# Design review: a nanobody against a Brevibacillus phage tail assembly protein

The starting design is a nanobody that lays all three CDR loops against a largely helical surface of a phage tail assembly protein from Brevibacillus. Every structure and binding effect described here is computed, not measured.

Target sequence: MKLPLPLEKPLKVDDKEITSLTFDFDKLTGADIINATNEARQISGYSPNEMQSSTFRAVLAAKACGVLYHDLLKLGARDFFRAVTAAHAFLLGMDLKEMEEIEKTEE

Starting nanobody: QWQLVESGGGLVQAGGSLRLSCTASGFTLSNYLMGWYRQTAGNEREWVAFIAPGGFTLYADSVKGRFTISRDNAKNTVYLQMNSLKPEDTAVYYCAAQRIFRPDSSWGQGTPVTVSS

Modelled complex:
């Protein structure tokens, strides 16, 4: 299931300007989770609660939308919070499609 | 309409504490990203803290260890507990609500905080 996340500020990746991220958490595998853990450790060092860290959530968000972690860090802060929150909600088993639908009804 | 009303600001001596409140109406606050920002004259708003659906929190380095964001879902309210206040924390504090899947934000009117020496 793909979830579009339109950006407040465009993100520049190489020679392209991205105006929306597309998250596909359902394609992630256990290998992707382990790789995200290892990448987060290399960025921030060892932590006993590594999978609860903001770095891990950002790495996972980057994997889910097909960009590199350092490119995700170029997001404006509010867009970065949205990306990290989507990853957090996925990790908690929250229904992201239902959350999107709720947002549409509370206008 | 989404509405956010901040309260709890005021004058406090350095080393003191304040608790800011932000009450939401027109939406269920726990479904959205809630954040505190602050602004001094002539500057852009600076992010201070945020809390996500599900309870994940982040803080700016300048306030980490001193400020705590929390929420009370029954009261549809988010809080900022500010401890060990410093004169550089003097600002107007704003509550903001953000959607995850749309880029728009809603802001409160702000509550002024002055920290004196």
């Amino acid at each position: 299931m793909k979830l579009p996340l339109p950006l407040e500020k465009p993100l520049k990746v190489d020679d392209k300007e991205i105006t929306s991220l597309t998250f596909d958490f359902d394609k992630l595998t256990g290998a992707d989770i382990i790789n995200a853990t290892n990448e987060a450790r290399q960025i921030s060092g060892y932590s006993p609660n590594e999978m609860q860290s903001s770095t891990f959530r950002a790495v996972l968000a980057a994997k889910a939308c097909g960009v590199l972690y350092h490119d995700l860090l170029k997001l404006g802060a509010r867009d970065f919070f949205r990306a990290v929150t989507a990853a957090h909600a996925f990790l908690l088993g929250m229904d992201l499609k239902e959350m999107e639908e709720i947002e549409k009804t509370e206008e | 309409q989404w509405q956010l009303v901040e309260s709890g600001g005021g004058l406090v001596q350095a080393g003191g504490s304040l608790r800011l409140s932000c009450t939401a109406s027109g939406f269920t606050l726990s479904n959205y990203l809630m954040g505190w920002y602050r602004q001094t004259a002539g500057n852009e708003r600076e992010w201070v803290a945020f809390i996500a659906p599900g309870g994940f929190t982040l803080y700016a380095d300048s306030v980490k260890g001193r400020f705590t964001i929390s929420r009370d879902n029954a009261k549809n309210t988010v809080y900022l507990q500010m401890n060990s206040l410093k004169p550089e924390d003097t600002a107007v504090y704003y509550c903001a609500a953000q959607r995850i899947f749309r880029p728009d934000s809603s802001w409160g009117q702000g509550t002024p905080v002055t920290v004196s020496s």

Residues are numbered sequentially along each chain, not by an antibody scheme. In the binder's CDR3, the backbone from Arg99 to Arg102 hydrogen-bonds to target Arg82 and Glu103, while Phe101 lies among target Leu3, Leu96, Met99, Glu100 and Glu103. Binder Leu33, Trp47, Phe50 and Leu58 gather around target Phe81, and CDR1 reaches target Glu106 through Thr28 and Tyr32. Each mutant is made from, and compared with, the template, meaning the best design so far.

## 1. Ile100 to Pro

Mutating CDR3 Ile100 to Pro makes predicted binding much weaker. The isoleucine rests on target Thr85, and its backbone hydrogen-bonds to target Arg82 and Glu103. Proline lacks an amide hydrogen and restricts the backbone, so it probably disrupts this arrangement, although the mutant cannot be placed reliably enough to tell. The starting design remains the template.

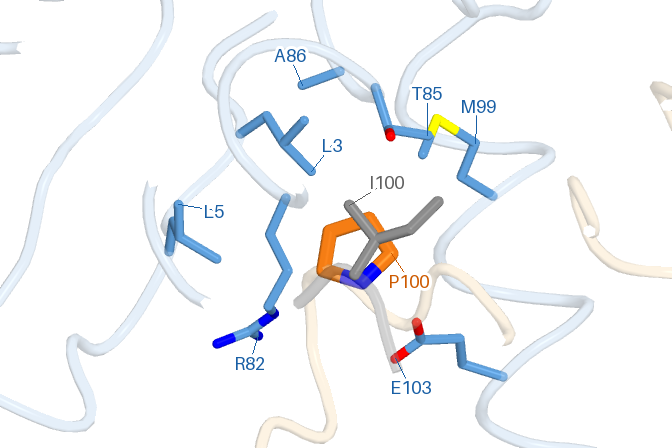
Ile100 to Pro, with the old side chain in gray, the new one in orange and target residues, including Arg82, Thr85 and Glu103, in blue. Dashes in these pictures mark polar contacts in a single prediction; some don't hold up in repeat predictions, and the text doesn't count them.

## 2. Gln98 to Leu

Gln98 to Leu, in CDR3, is expected to enhance affinity. The glutamine lies against target Arg78 and hydrogen-bonds to its backbone, whereas leucine meets target Phe81, a natural partner for a nonpolar side chain.

The nanobody also shifts. Its Leu33 gains target Met94 and Met99, and its Glu44 bonds to target Ser54, while Thr28 and Tyr32 give up hydrogen bonds to target Glu106. The benefit may come from this whole rearrangement. Leu98 is carried forward.

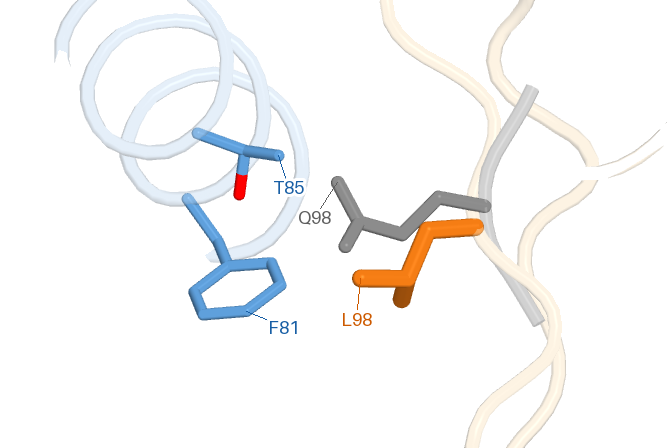
Gln98 to Leu beside target Phe81 and Thr85, with the old binder laid onto the new pose.

## 3. Arg99 to Gly

Arg99 to Gly is predicted to be very harmful. In the template, this CDR3 arginine lies along target Glu103 and forms a salt bridge with target Glu106. Glycine offers only a backbone hydrogen bond to target Arg82, and the pose moves, taking binder Leu33 off both target methionines. Losing a positive charge beside an acidic stretch of helix is a likely cost, and added loop flexibility may be another.

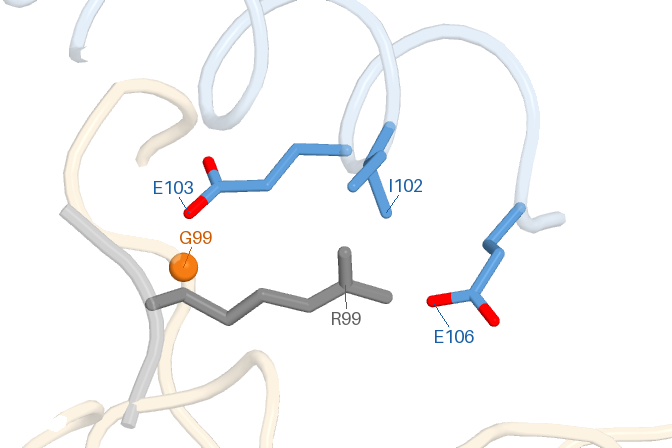
Arg99 to Gly near target Ile102, Glu103 and Glu106.

## 4. Leu98 to Glu

Predicted binding is far weaker when Leu98 is changed to Glu. The glutamate leaves target Phe81 and forms salt bridges with target Arg78 and Arg82. The pose shifts, and binder Leu33 loses target Met99. The charges are complementary, but the new pairs apparently cannot repay the lost nonpolar contact and the cost of stripping water from a carboxylate. Leu98 stays.

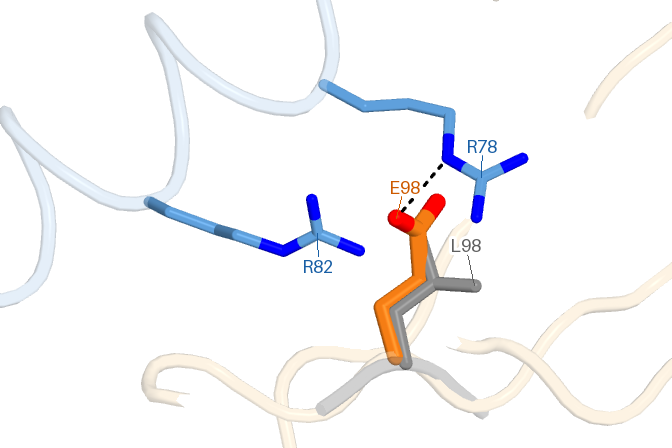
Leu98 to Glu with target Arg78 and Arg82, the old binder overlaid on the new pose.

## 5. Arg102 to Glu

The charge reversal Arg102 to Glu is expected to reduce affinity sharply. This CDR3 arginine hydrogen-bonds to the backbone of target Glu103 and Lys104, while its own backbone bonds to target Arg82 and Glu103. No dependable pose emerges for the mutant. Repulsion from the target's glutamate-rich C-terminal end is a plausible cause.

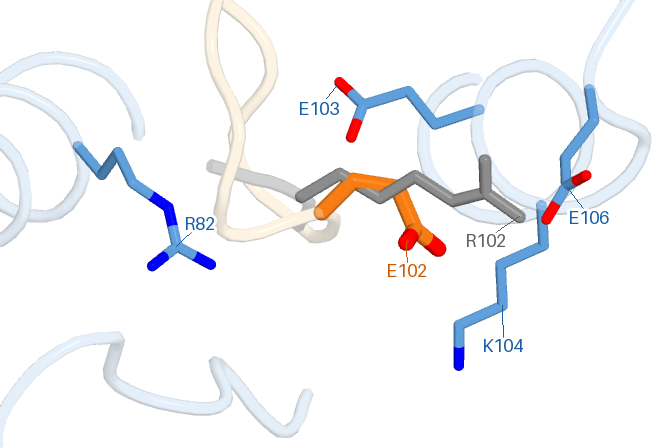
Arg102 to Glu among target Arg82, Glu103, Lys104 and Glu106.

## 6. Tyr32 to Leu

In CDR1, Tyr32 to Leu gives much weaker predicted binding. The tyrosine has no lasting target contact in this template, and leucine only grazes target Glu106, so direct contacts do not explain the drop. Elsewhere, binder Asn31 loses target Ile102 and binder Trp47 loses a backbone hydrogen bond to target Gln52. The ring may help hold the loop in shape.

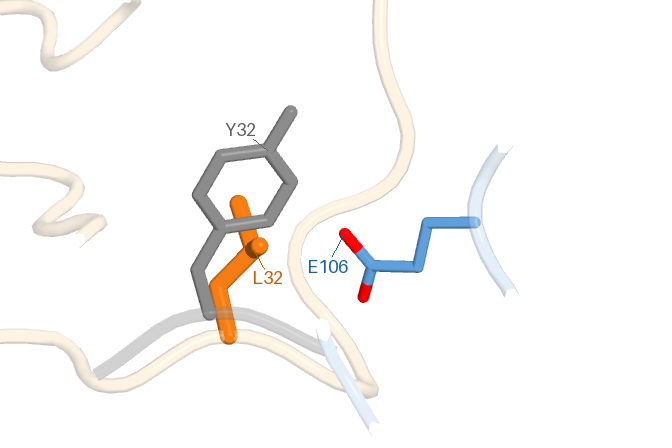
Tyr32 to Leu, shown with target Glu106.

## 7. Leu58 to Phe

Leu58 to Phe, in CDR2, is predicted to be helpful. Both side chains sit against target Leu92 and Met94, but the larger ring probably covers this nonpolar patch more fully. Binder Phe50 now reaches target Met94 as well, and binder Asp61 replaces the Trp47 backbone as a hydrogen-bond partner of target Gln52. Phe58 joins Leu98 in the template.

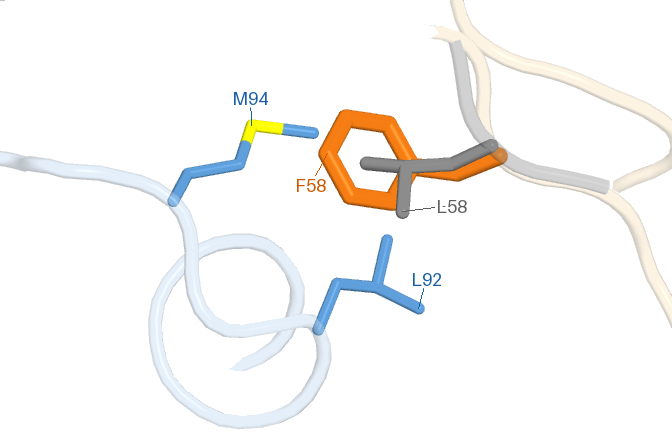
Leu58 to Phe against target Leu92 and Met94.

## 8. Tyr32 to Phe

Tyr32 to Phe is predicted to be harmless, with no clear gain. The tyrosine now just brushes target Glu106, and phenylalanine makes no persistent contact. The bond between binder Asp61 and target Gln52 disappears without evident cost. Set beside the leucine mutant, this suggests that position 32 needs its aromatic ring but can spare the hydroxyl. The template keeps Tyr32.

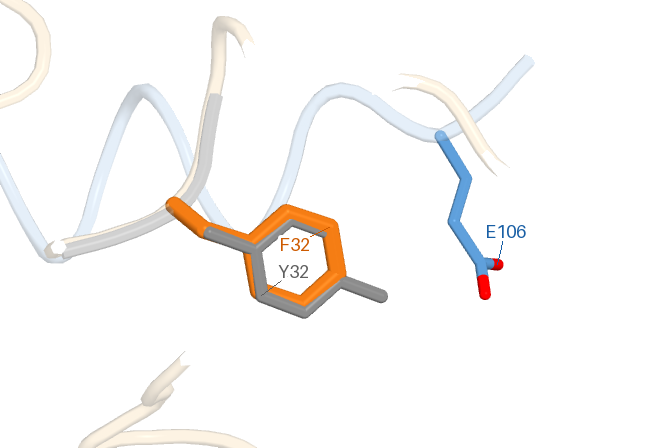
Tyr32 to Phe, shown with target Glu106.

## 9. Leu98 to Arg

A large loss of affinity is expected from Leu98 to Arg. Leucine leans on target Phe81, while the arginine mutant has no trustworthy placement. A long, charged side chain is probably a poor substitute at this nonpolar contact, particularly with target Arg78 and Arg82 nearby.

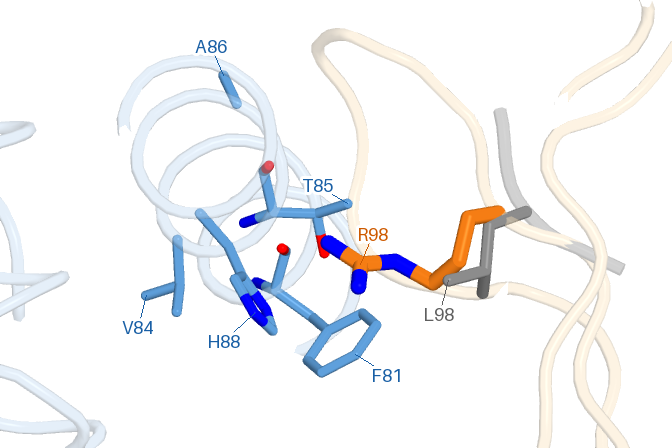
Leu98 to Arg laid onto the earlier design's pose, near target Phe81, Val84, Thr85 and His88.

## 10. Phe101 to Tyr

Changing CDR3 Phe101 to Tyr weakens predicted binding greatly. The phenylalanine nestles among target Leu3, Met99, Glu100 and Glu103. Tyrosine instead lies against target Leu5 and Glu100 and hydrogen-bonds to the backbone of target Pro4. The pose shifts, separating binder Leu33 from target Met99 and binder Phe50 from target His88. Accommodating the hydroxyl seems to cost more than its new bond returns.

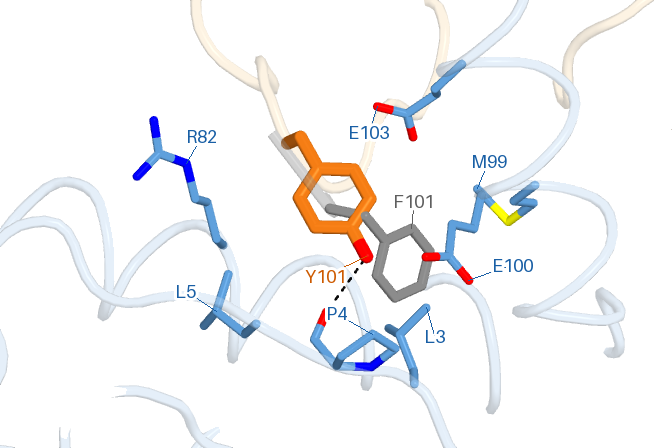
Phe101 to Tyr among target Leu3, Pro4, Leu5, Met99, Glu100 and Glu103.

## 11. Pro103 to Gly

With Pro103 to Gly, predicted binding is stronger. The proline touches target Glu8, whereas glycine has no stable partner, so the benefit appears indirect. Binder Asn31 gains a hydrogen bond to target Glu106. Binder Phe101 takes over from Arg102 a backbone bond to target Arg82, though it no longer presses on target Met99 and Glu103. A more flexible backbone may let CDR3 settle more comfortably. Gly103 enters the template.

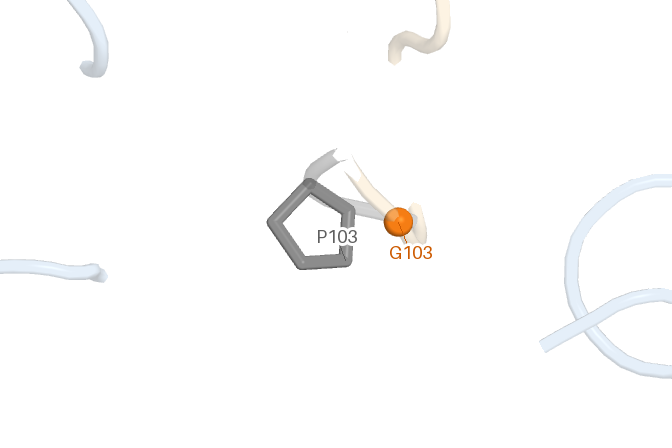
Pro103 to Gly, with the old binder laid onto the new pose and no target residue close enough to draw.

## 12. Arg99 to Gly

On the updated template, Arg99 to Gly is expected to reduce affinity, though less severely than before. The salt bridge to target Glu106 is again lost, and glycine makes only glancing contact with target Arg82 and Glu103. Binder Thr28 and Tyr32 pick up contacts with target Glu106, but these apparently do not replace the arginine.

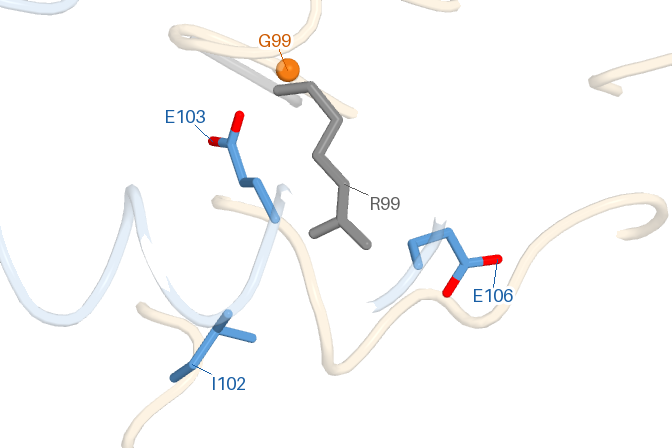
Arg99 to Gly alongside target Ile102, Glu103 and Glu106.

## 13. Phe101 to Tyr

Phe101 to Tyr, now alongside Gly103, is again predicted to be very harmful. Tyrosine contacts target Glu100 and Glu103 but loses target Leu3 and the backbone bond to target Arg82. Binder Arg99 also loses its salt bridge. Both tyrosine mutants give up target Leu3, which suggests that the hydroxyl keeps the ring from its preferred nonpolar seat.

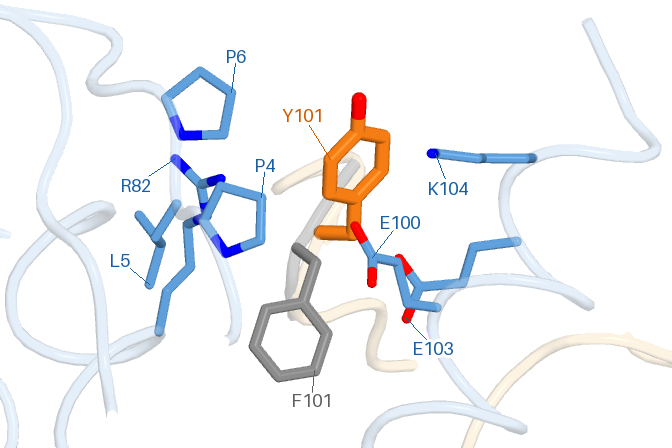
Phe101 to Tyr near target Pro4, Leu5, Arg82, Glu100 and Glu103.

## 14. Phe101 to Met

Predicted binding falls steeply with Phe101 to Met. Methionine preserves the backbone bonds to target Arg82 and Glu103 and still touches target Glu100, but it too misses target Leu3. Next door, binder Arg102 loses target Pro6 and Lys104. Being nonpolar appears insufficient here, and the flat, rigid shape of phenylalanine probably matters too.

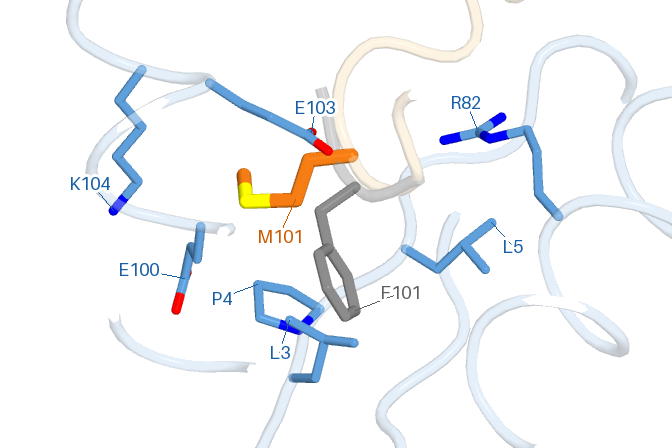
Phe101 to Met with target Leu3, Arg82, Glu100, Glu103 and Lys104.

## 15. Phe58 to Leu

Reverting Phe58 to Leu is expected to reduce affinity greatly. Leucine still meets target Leu92 and Met94, but binder Phe50 loses target Met94, and the hydrogen bonds from binder Asn31 and Asp61 to the target disappear. The Phe50 contact comes and goes with Phe58, suggesting that the two rings cover this patch together. Phe58 is retained.

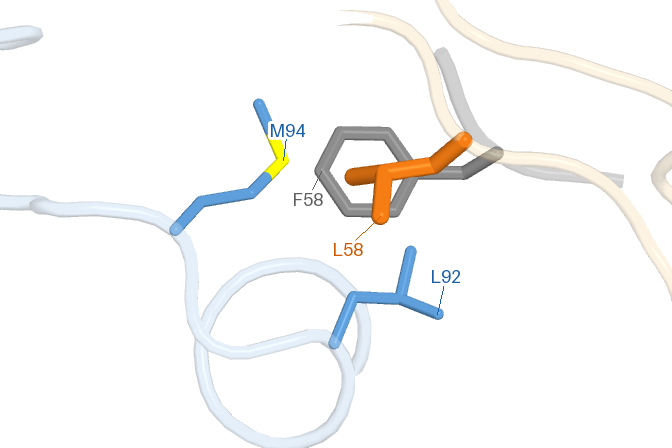
Phe58 to Leu against target Leu92 and Met94.

## 16. Leu98 to Arg

Leu98 to Arg on the Gly103 template gives far weaker predicted binding. As before, replacing the leucine that contacts target Phe81 leaves the nanobody without a convincing pose. Whatever freedom Gly103 adds to CDR3, it does not seem to make arginine acceptable here.

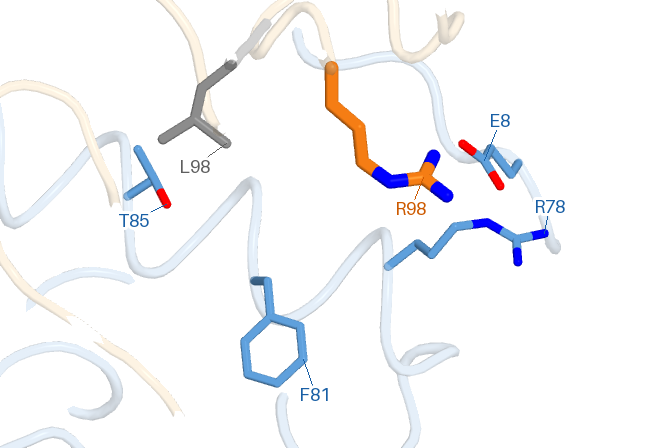
Leu98 to Arg near target Glu8, Arg78, Phe81 and Thr85.

## 17. Gly54 to Asn

Gly54 to Asn, in CDR2, is predicted to be harmful. Glycine has no regular target contact, and asparagine adds a hydrogen bond to target Glu98. However, binder Asn31 loses target Glu106 and binder Leu33 loses target Met99. The new bond may be worth less than these contacts, or the loop may favor a backbone shape that glycine adopts more easily. Gly54 stays.

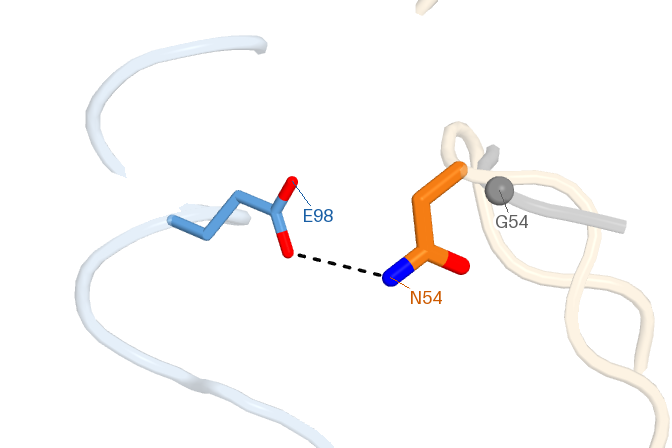
Gly54 to Asn beside target Glu98.

## 18. Arg102 to Lys

Arg102 to Lys makes predicted binding weaker. In this template the arginine touches target Pro6, Glu103, Lys104 and Glu107, forming a salt bridge with the last despite the like charge of Lys104 nearby. Lysine keeps only the backbone bond to target Glu103. Charge alone therefore seems insufficient, and arginine's reach and broad guanidinium group probably supply the rest. The template is unchanged.

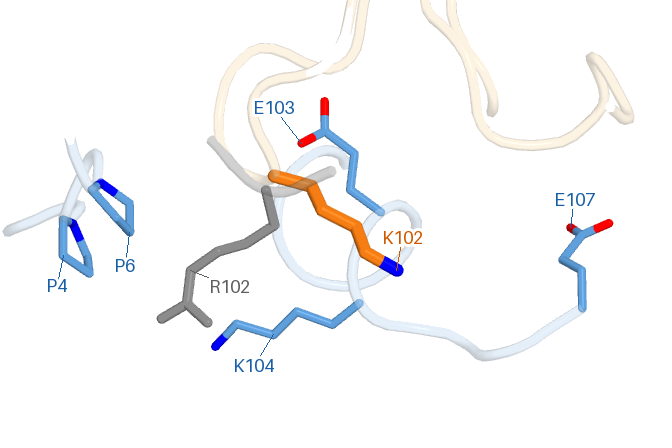
Arg102 to Lys among target Pro6, Glu103, Lys104 and Glu107.

## The resulting design

The best design combines Gln98 to Leu, Leu58 to Phe and Pro103 to Gly. Its predicted binding is much stronger than that of the starting design, and its interface is modelled with confidence.

Final nanobody: QWQLVESGGGLVQAGGSLRLSCTASGFTLSNYLMGWYRQTAGNEREWVAFIAPGGFTFYADSVKGRFTISRDNAKNTVYLQMNSLKPEDTAVYYCAALRIFRGDSSWGQGTPVTVSS

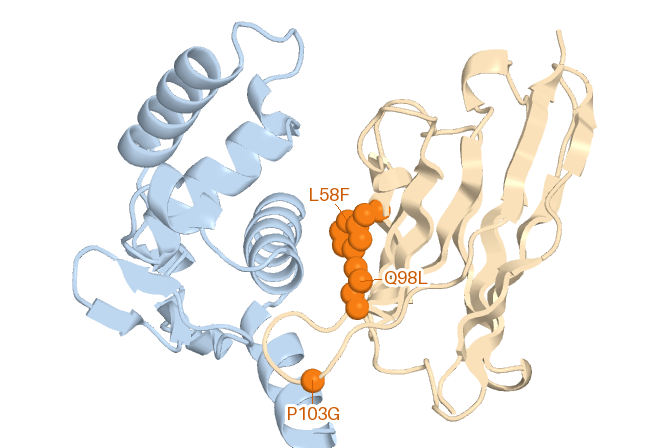
The whole final complex, with the target in pale blue, the binder in pale orange and the side chains that differ from the start as orange spheres.

## What this target wants from a binder

The predictions favor a CDR3 whose backbone hydrogen-bonds to target Arg82 and Glu103. Along that loop they prefer leucine at 98 against target Phe81, arginine at 99 for target Glu106, phenylalanine at 101 against target Leu3, and arginine at 102 for target Glu107. Isoleucine does better than proline at 100, as does glycine at 103.

Outside CDR3, they favor aromatic cover for target Leu92 and Met94, with binder Phe58 beside Trp47 and Phe50, although those two neighbors are untested by mutation. They also prefer an aromatic ring at binder position 32 and glycine over asparagine at 54, even though neither position has a steady contact in the final design.

The predictions argue against either charge at binder position 98, removing the side chain at 99, tyrosine or methionine at 101, and glutamate or even lysine at 102. New hydrogen bonds or salt bridges at 54, 98 and 101 all accompany weaker predicted binding, so the favored designs are those that keep the nonpolar contacts and both CDR3 arginines in place.